Biochemist: The target is a ribosomal protein eL8/eL30/eS12/Gadd45 domain-containing protein from Nyssorhynchus.

Target sequence: MVVNNELIMDLKFHTVGIGSSARKALLQALQEQRLVVGLANAVRSLSKEPDQFTFCFMAPTEEDSHMHEVLLEAFCLEHDIYIVRVDSAYKLSRLVQSSVIASCALVRNKSSKKFAGKASNSFRRSESILVEHCELFLEDPHKPIVKLPEK

Starting binder: KKKKKSERLKEYIDKFVEYLKKFKKKIKELMKKEGDKFTPEEEKKADKLFDDMIKLYKLFYKSDDKEERDEIITMLFEKVDEIWDLFKKVQ

Co-folded model of the target and the binder:
């Protein structure tokens, strides 16, 4: 019996694609009320509590927002917040259930970071996959664009 | 091999200045073209906002203090909001 290699790798490693991991992380954060949606809201939140965030999802923006976008990127770099570039503001907005087209969503740390010495183990699998992705391209000024699922 | 964080930060701020210069050029052309829609006070305010943002950029470049850099980025964001608000009325 020849076992399908794709099935074996899926079962053995249980690897979730980057787009699927981004979707899951965003939905989990939304359900847990850990999202800050929109450029202005994101900068305001970072200014007040910069150490509370892990990911910043960024979709393509219009020219009018480029100055704000790059300032947000600098903020994220300053505070070691992972930038996840995604392919569509429409897809992002649908995932975070925003009635207004949003070009970014900032994800708070889950406050279950305990005072135990194993805080590094607080990430769920979807978030861990995103961290590994971001670490591979940390120094790449042209970060890869993650294709979000349609649904 | 690895770029330092400070070098990467400067790259982002250099990109901000690039966008700022393009925006300034567009705004100056708009003020010249549609001068009857802008008061002398608004033109002076725009000039001051551009000058302040360039000064803040230079301060960011010299800063060794993370909290100071955060404050500068926040001030830059606020000034971009102000300059954009000045020119929304022609849109």
């Amino acid at each position: 019996m020849v076992v399908n290699n794709e099935l074996i790798m899926d079962l053995k490693f249980h690897t979730v694609g980057i787009g699927s991991s981004a979707r899951k992380a965003l939905l989990q954060a939304l359900q847990e009320q850990r999202l800050v949606v929109g450029l202005a809201n994101a900068v305001r939140s970072l200014s007040k509590e910069p150490d509370q965030f892990t990911f910043c999802f960024m979709a393509p923006t219009e020219e009018d927002s480029h100055m704000h976008e790059v300032l947000l990127e600098a903020f994220c770099l300053e505070h070691d917040i992972y930038i996840v570039r995604v392919d569509s503001a429409y897809k992002l907005s649908r995932l975070v259930q925003s009635s207004v087209i949003a070009s970014c969503a900032l994800v708070r740390n889950k406050s279950s970071k305990k005072f135990a010495g194993k805080a590094s183990n607080s990430f769920r699998r979807s978030e861990s996959i995103l961290v590994e992705h971001c670490e591979l391209f940390l120094e790449d000024p042209h970060k890869p664009i993650v294709k979000l699922p349609e649904k | 091999k690895k770029k330092k964080k400070s070098e990467r930060l400067k790259e982002y701020i250099d990109k901000f200045v690039e966008y700022l210069k393009k925006f300034k050029k567009k705004i100056k052309e708009l003020m010249k073209k549609e001068g009857d829609k802008f008061t002398p006070e608004e033109e002076k305010k725009a000039d001051k906002l551009f000058d302040d943002m360039i000064k803040l950029y230079k301060l960011f470049y010299k800063s060794d203090d993370k909290e100071e850099r955060d404050e500068i980025i926040t001030m830059l964001f606020e000034k971009v909001d102000e300059i954009w608000d000045l020119f929304k009325k022609v849109q």

All structures and outcomes here are computed, not measured.

How would you tag the F16I, L76F mutant: better, worse or tie?

Structural biologist: Far worse, by prediction. Originally, binder Phe16 covers target Met67, Val70 and Leu71, and binder Leu76 also meets Leu71. The mutant cannot be placed reliably, so reshaping this hydrophobic cluster may spoil its fit.

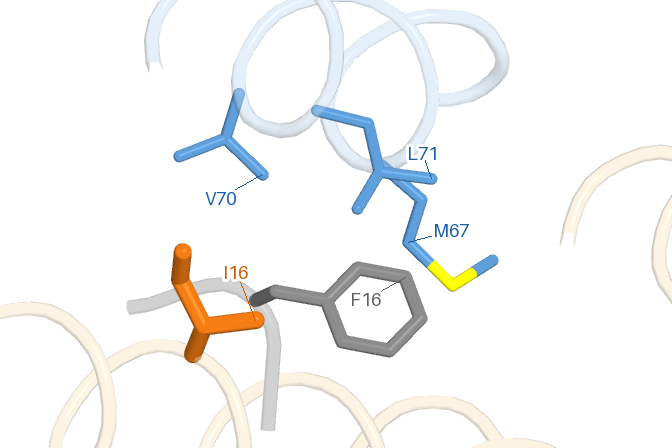
F16I laid onto the earlier pose, with the old side chain gray, the new orange, and target Met67, Val70 and Leu71 blue. Here and below, any dashes link polar atoms that lie close in one sampled model; only those that persist from model to model count as bonds in the text.

Biochemist: What happens to affinity with R8K and I13T?

Structural biologist: Predicted affinity falls sharply, with no trustworthy pose. Binder Arg8 originally touches target Leu77 and hydrogen-bonds to the Leu138 backbone. Binder Ile13 only grazes the target, so polar threonine might instead disturb the binder's own packing.

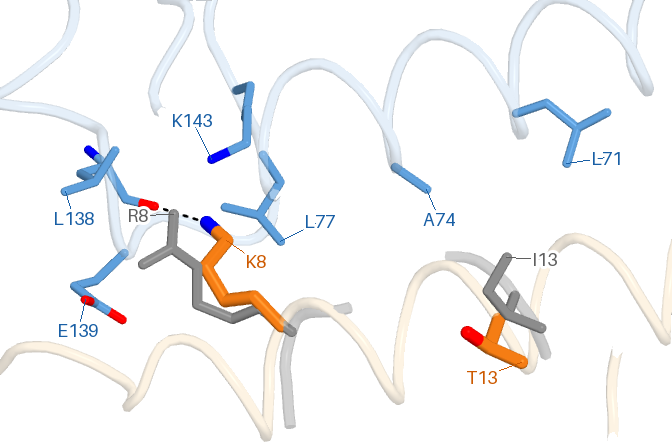
R8K and I13T near target Leu71, Ala74, Leu77 and Leu138.

Biochemist: Would L9Y with F77P improve the binder?

Structural biologist: Probably not; it looks far worse, and its placement is uncertain. Binder Leu9 normally meets target Ala74, Leu77 and Glu78, while binder Phe77 contacts Ala40, Val43, His68 and Leu71. Proline may distort the binder's third helix.

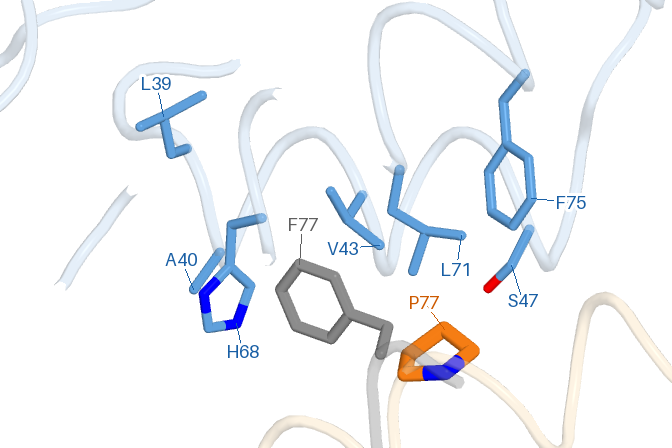
F77P near target Ala40, Val43, His68 and Leu71.

Biochemist: And your tag for L9Y with F77M?

Structural biologist: Far worse in the prediction. Binder Tyr9 loses target Ala74, and binder Met77 loses Ala40. Methionine suits helices, so tyrosine's bulk or the missing phenyl ring could be responsible.

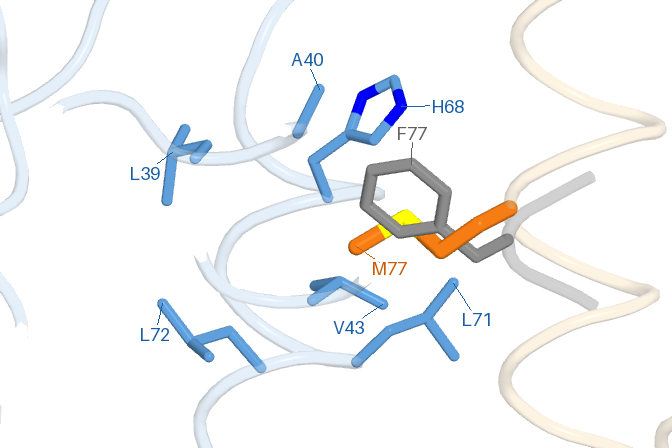
F77M near target Ala40, Val43, His68 and Leu71.

Biochemist: How does affinity respond to I73M and L76E?

Structural biologist: It is predicted to fall. Binder Met73 keeps target Ala74 and Phe75 but loses Leu71. Binder Glu76 still reaches Leu71, putting a charge against a hydrophobic side chain, which is probably costly.

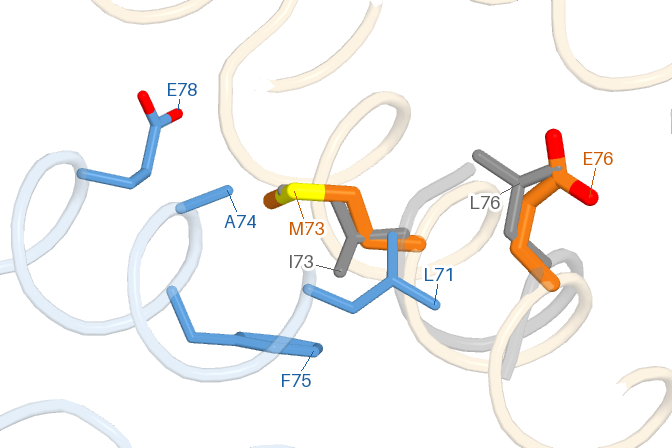
I73M and L76E near target Leu71, Ala74 and Phe75.

Biochemist: Would R8K with Y12L help?

Structural biologist: Probably, yes; it is predicted to be better and becomes the working design. Binder Lys8 trades the backbone hydrogen bond to target Leu138 for a salt bridge with Glu139. Binder Leu12 retains target Val70, Glu73 and Ala74 but drops Leu77. Either mutation could help, and lysine's tolerance here casts suspicion on I13T earlier.

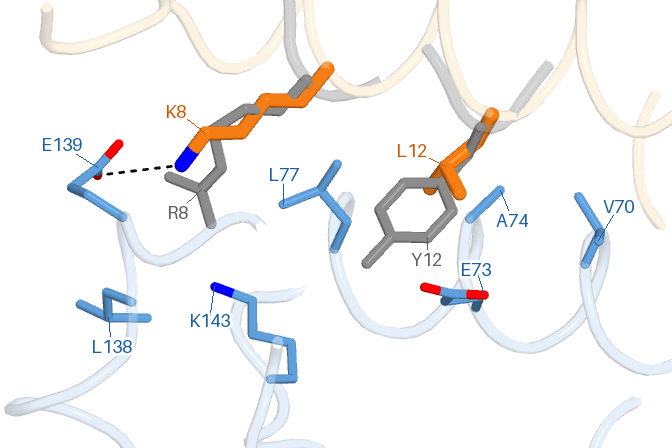
Y12L and R8K near target Val70, Glu73, Ala74 and Glu139.

Biochemist: Better, worse or tie for S6L with T74F?

Structural biologist: A predicted tie, so neither is kept. Binder position 6 makes no lasting target contact either way. Binder Phe74 replaces threonine's hydrogen bond to target Ser47 with packing against Val43 and Ser47, but contacts lost elsewhere may offset that.

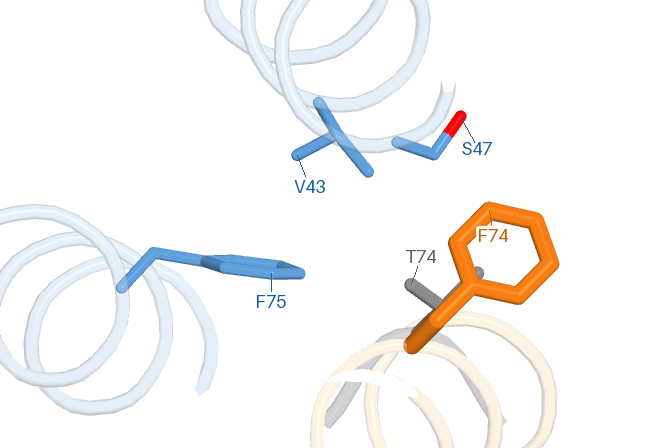
T74F near target Val43, Ser47 and Phe75.

Biochemist: What do K66L and T74F do to affinity?

Structural biologist: Predicted affinity holds steady. Binder Leu66 lies against target Glu78 and His79, as lysine does, but cannot make its hydrogen bond to the Glu78 backbone. Binder Phe74 reaches only target Ser47. The working design stands.

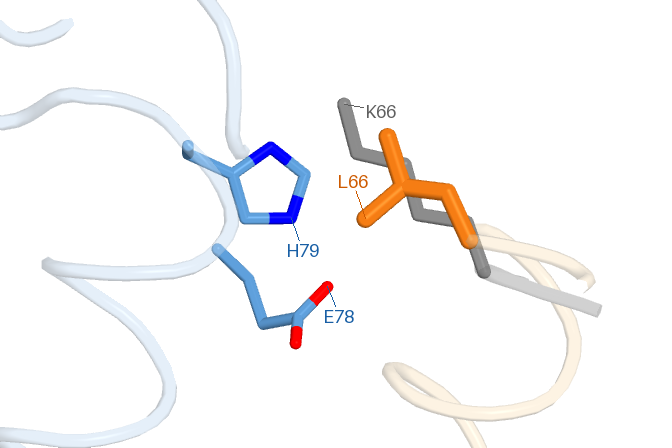
K66L near target Glu78 and His79.

Biochemist: Would F23I and W84N be an improvement?

Structural biologist: Probably not; the prediction looks unchanged, and neither is kept. Binder Ile23 preserves the contact with target Met67. Binder Asn84 gives up tryptophan's packing and backbone hydrogen bond at target Asp64, suggesting that the large ring is dispensable.

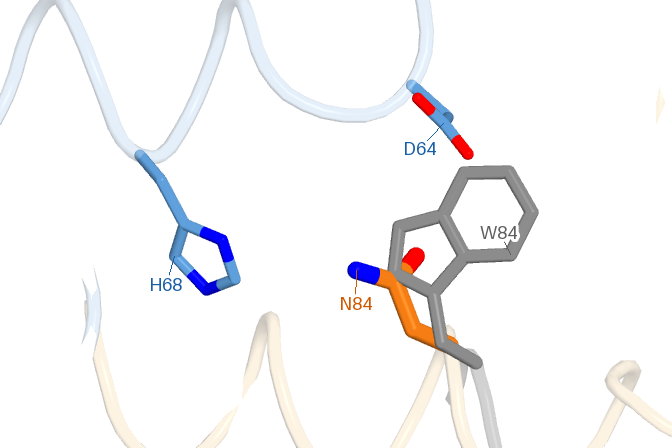
W84N near target Asp64 and His68.

Biochemist: Which tag fits W84M with Q91R?

Structural biologist: Better, as computed, and both join the working design. Binder Met84 rests against target Asp64 without tryptophan's hydrogen bond. Binder Arg91, like glutamine, has no consistent partner here. The contacts don't explain the gain, though added positive charge might suit this acidic region.

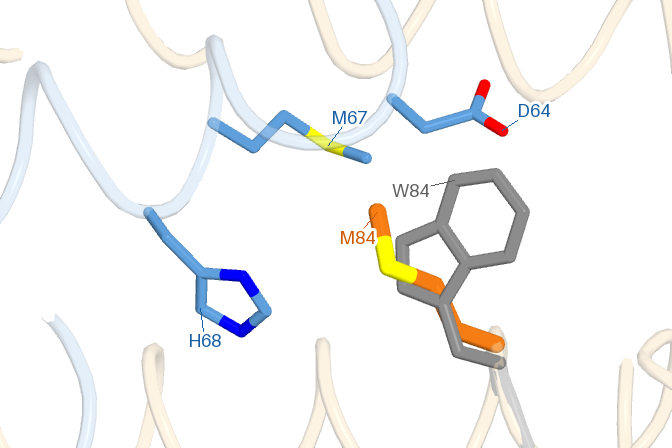
W84M near target Asp64, Met67 and His68.

Biochemist: Where does affinity go with L9F and D70N?

Structural biologist: Down, in the prediction. Binder Phe9 keeps leucine's partners. Binder Asn70 removes a negative charge near target Glu78 and retains the hydrogen bond to His79, but packs less against that histidine. That loss or the bulkier Phe9 may outweigh any electrostatic relief.

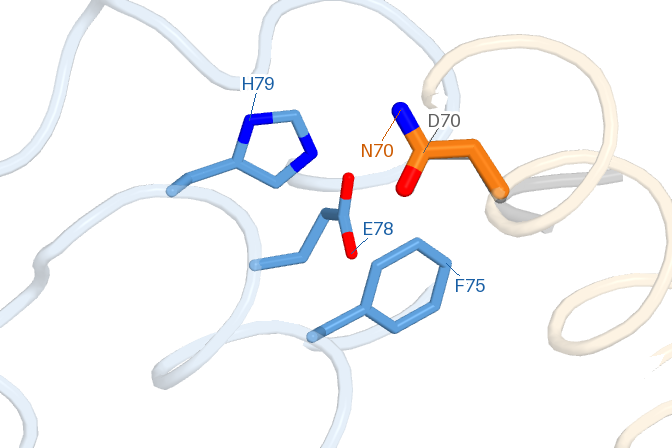
D70N near target Phe75, Glu78 and His79.

Biochemist: Would L9A with T74F make a better binder?

Structural biologist: Probably, yes; the predicted improvement makes this the working design. Binder Ala9 keeps only target Glu78, while binder Phe74 extends beyond Ser47 to Val43, Leu46 and Phe75. Since T74F ties in its earlier pairings, the smaller Ala9 may let the ring settle into this hydrophobic patch, though neither mutation is isolated.

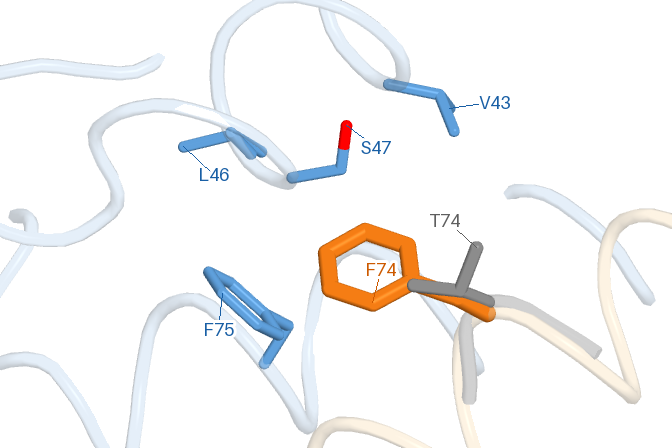
T74F near target Val43, Leu46, Ser47 and Phe75.

Biochemist: How do you tag K66L with M84L?

Structural biologist: A computed tie, leaving the working design unchanged. Binder Leu66 again forfeits the hydrogen bond to target Glu78, and binder Leu84 only brushes Asp64 and His68, where methionine sits snugly. Both positions seem somewhat forgiving.

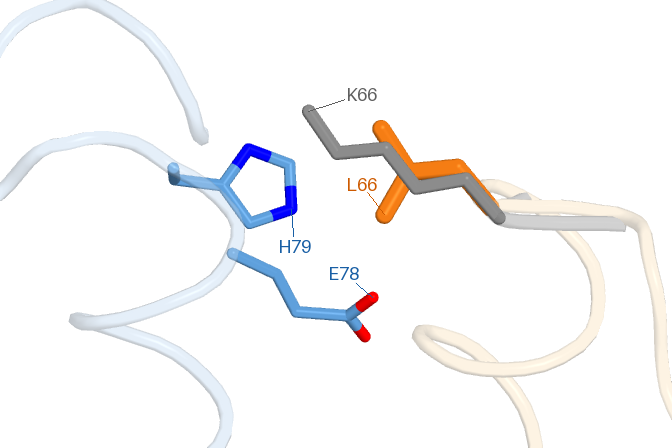
K66L near target Glu78 and His79.

Biochemist: What becomes of affinity with K26E and K66Y?

Structural biologist: It is predicted to drop steeply. Binder Lys26 forms a salt bridge with target Asp64; glutamate instead puts a like charge beside Glu63, a plausible penalty. Binder Tyr66 also loses target His79 and scarcely reaches Glu78.

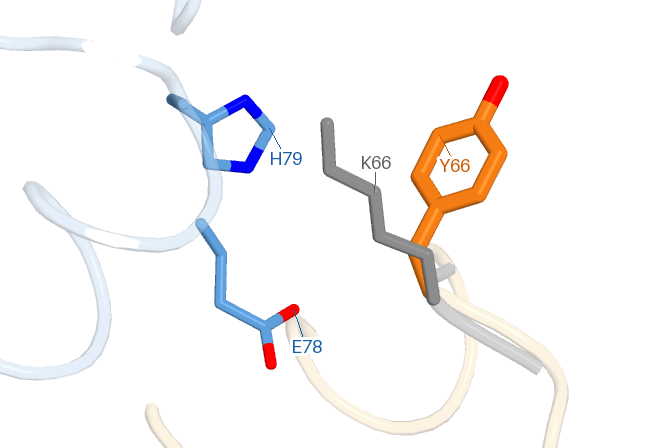
K66Y near target Glu78 and His79.

Biochemist: Would R69L and L76D help?

Structural biologist: Probably not; the prediction is far worse and yields no dependable pose. Leucine cannot reproduce binder Arg69's salt bridge with target Glu78, and aspartate replaces the binder's hydrophobic Leu76 beside target Leu71. Either could be damaging.

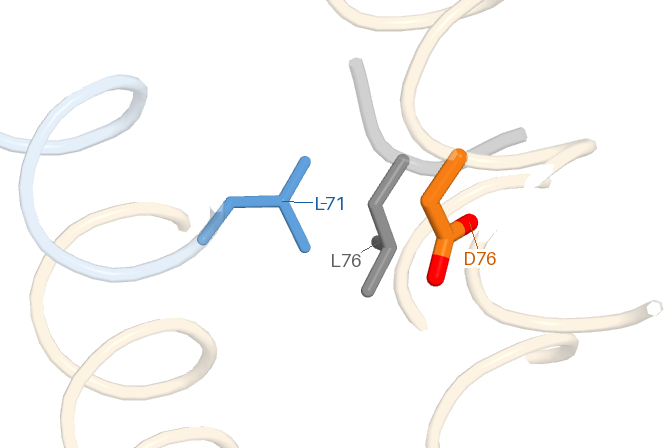
L76D near target Leu71.

Biochemist: Your tag for K5L with A9W?

Structural biologist: Worse, by prediction. Binder Leu5 loses lysine's salt bridge with target Asp80 and most of its contact with Leu77. Binder Trp9 gains a hydrogen bond to target Glu78, but binder Lys8 loses its bridge to Glu139. The lost charge pairs may dominate.

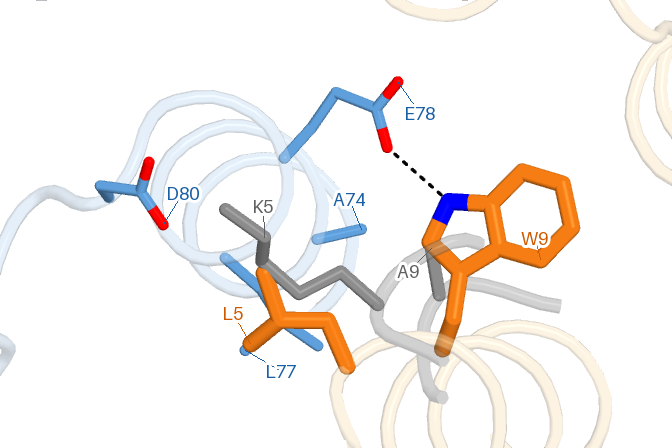
A9W and K5L near target Leu77, Glu78 and Asp80.

Biochemist: What happens to affinity with K5I and L12F?

Structural biologist: Predicted affinity falls. Binder Phe12 adds target Val70 and Leu77 to leucine's contacts, but binder Ile5 abandons Leu77 and Asp80. Both mutants lacking Lys5 fare worse, hinting that its salt bridge matters.

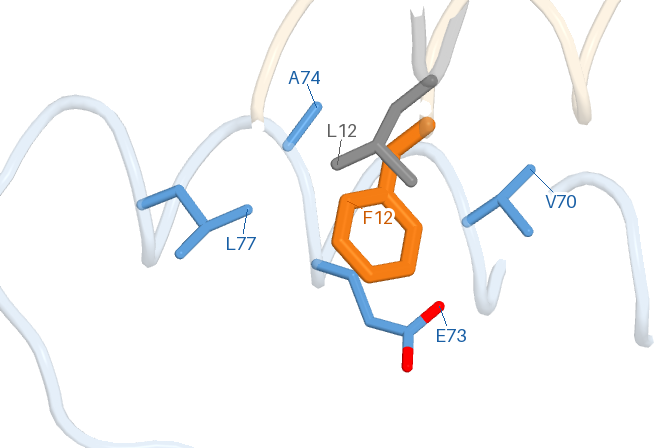
L12F near target Val70, Glu73, Ala74 and Leu77.

Biochemist: Would K22Y with F60K improve things?

Structural biologist: Probably not; it looks far worse in the prediction. Binder Tyr22 skims target Glu63, where lysine has no stable contact. Binder Lys60 gains a salt bridge with target Glu78, but the bridges from binder Lys8 and Lys26 disappear. Phe60 hardly meets the target and may instead support the binder's core.

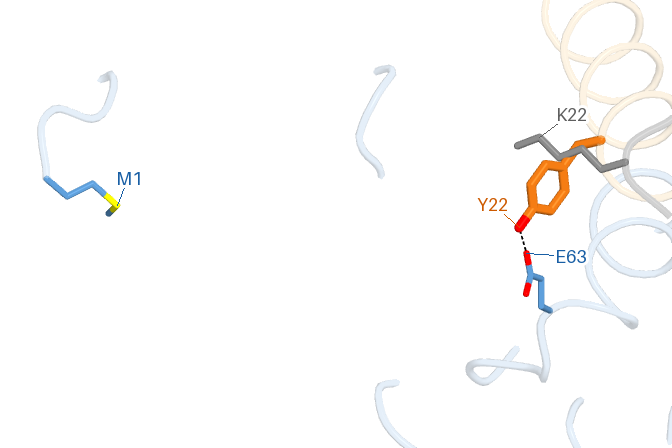
K22Y near target Met1 and Glu63.

Biochemist: Which design comes out best overall?

Structural biologist: The one carrying R8K, L9A, Y12L, T74F, W84M and Q91R, predicted to be far better than the start.

Final binder: KKKKKSEKAKELIDKFVEYLKKFKKKIKELMKKEGDKFTPEEEKKADKLFDDMIKLYKLFYKSDDKEERDEIIFMLFEKVDEIMDLFKKVR

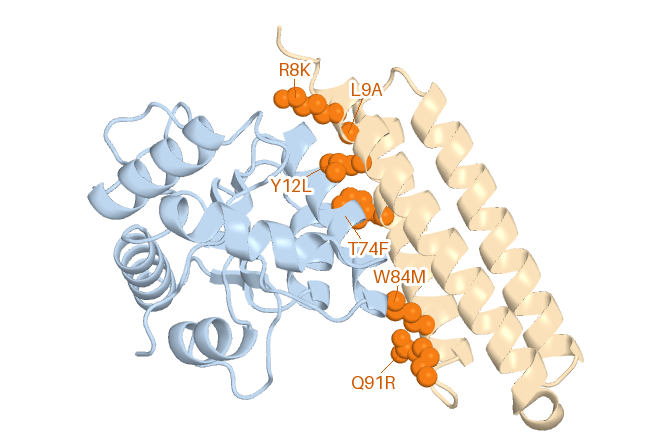
The final complex, with the target pale blue, the binder pale orange and the mutated side chains as orange spheres.

Biochemist: What does this target want from a binder?

Structural biologist: The predictions favor a hydrophobic center presented by the binder's first and third helices. Binder Phe16, Leu20, Phe23, Ile73, Leu76, Phe77 and Val80 surround target Met67 and Leu71, and binder Phe74 extends the patch to Val43, Leu46 and Phe75. The favored combination has a small residue at binder position 9, leucine at 12 and methionine at 84.

Around the rim, they favor positive charges facing the target's acidic residues. In the final model, binder Lys5 pairs with target Asp80, Lys8 with Glu139, Arg69 with Glu78, and both Lys26 and Arg91 with Asp64. Binder Asp70 and Asp81 hydrogen-bond to target His79 and His68, respectively.

They disfavor aromatics at binder position 9, acids at 26 or 76, proline at 77, and removing Lys5 or Arg69. Replacing Ile13 or Phe60 with polar residues also looks risky. Because every mutant carries paired mutations, these individual preferences remain inferences.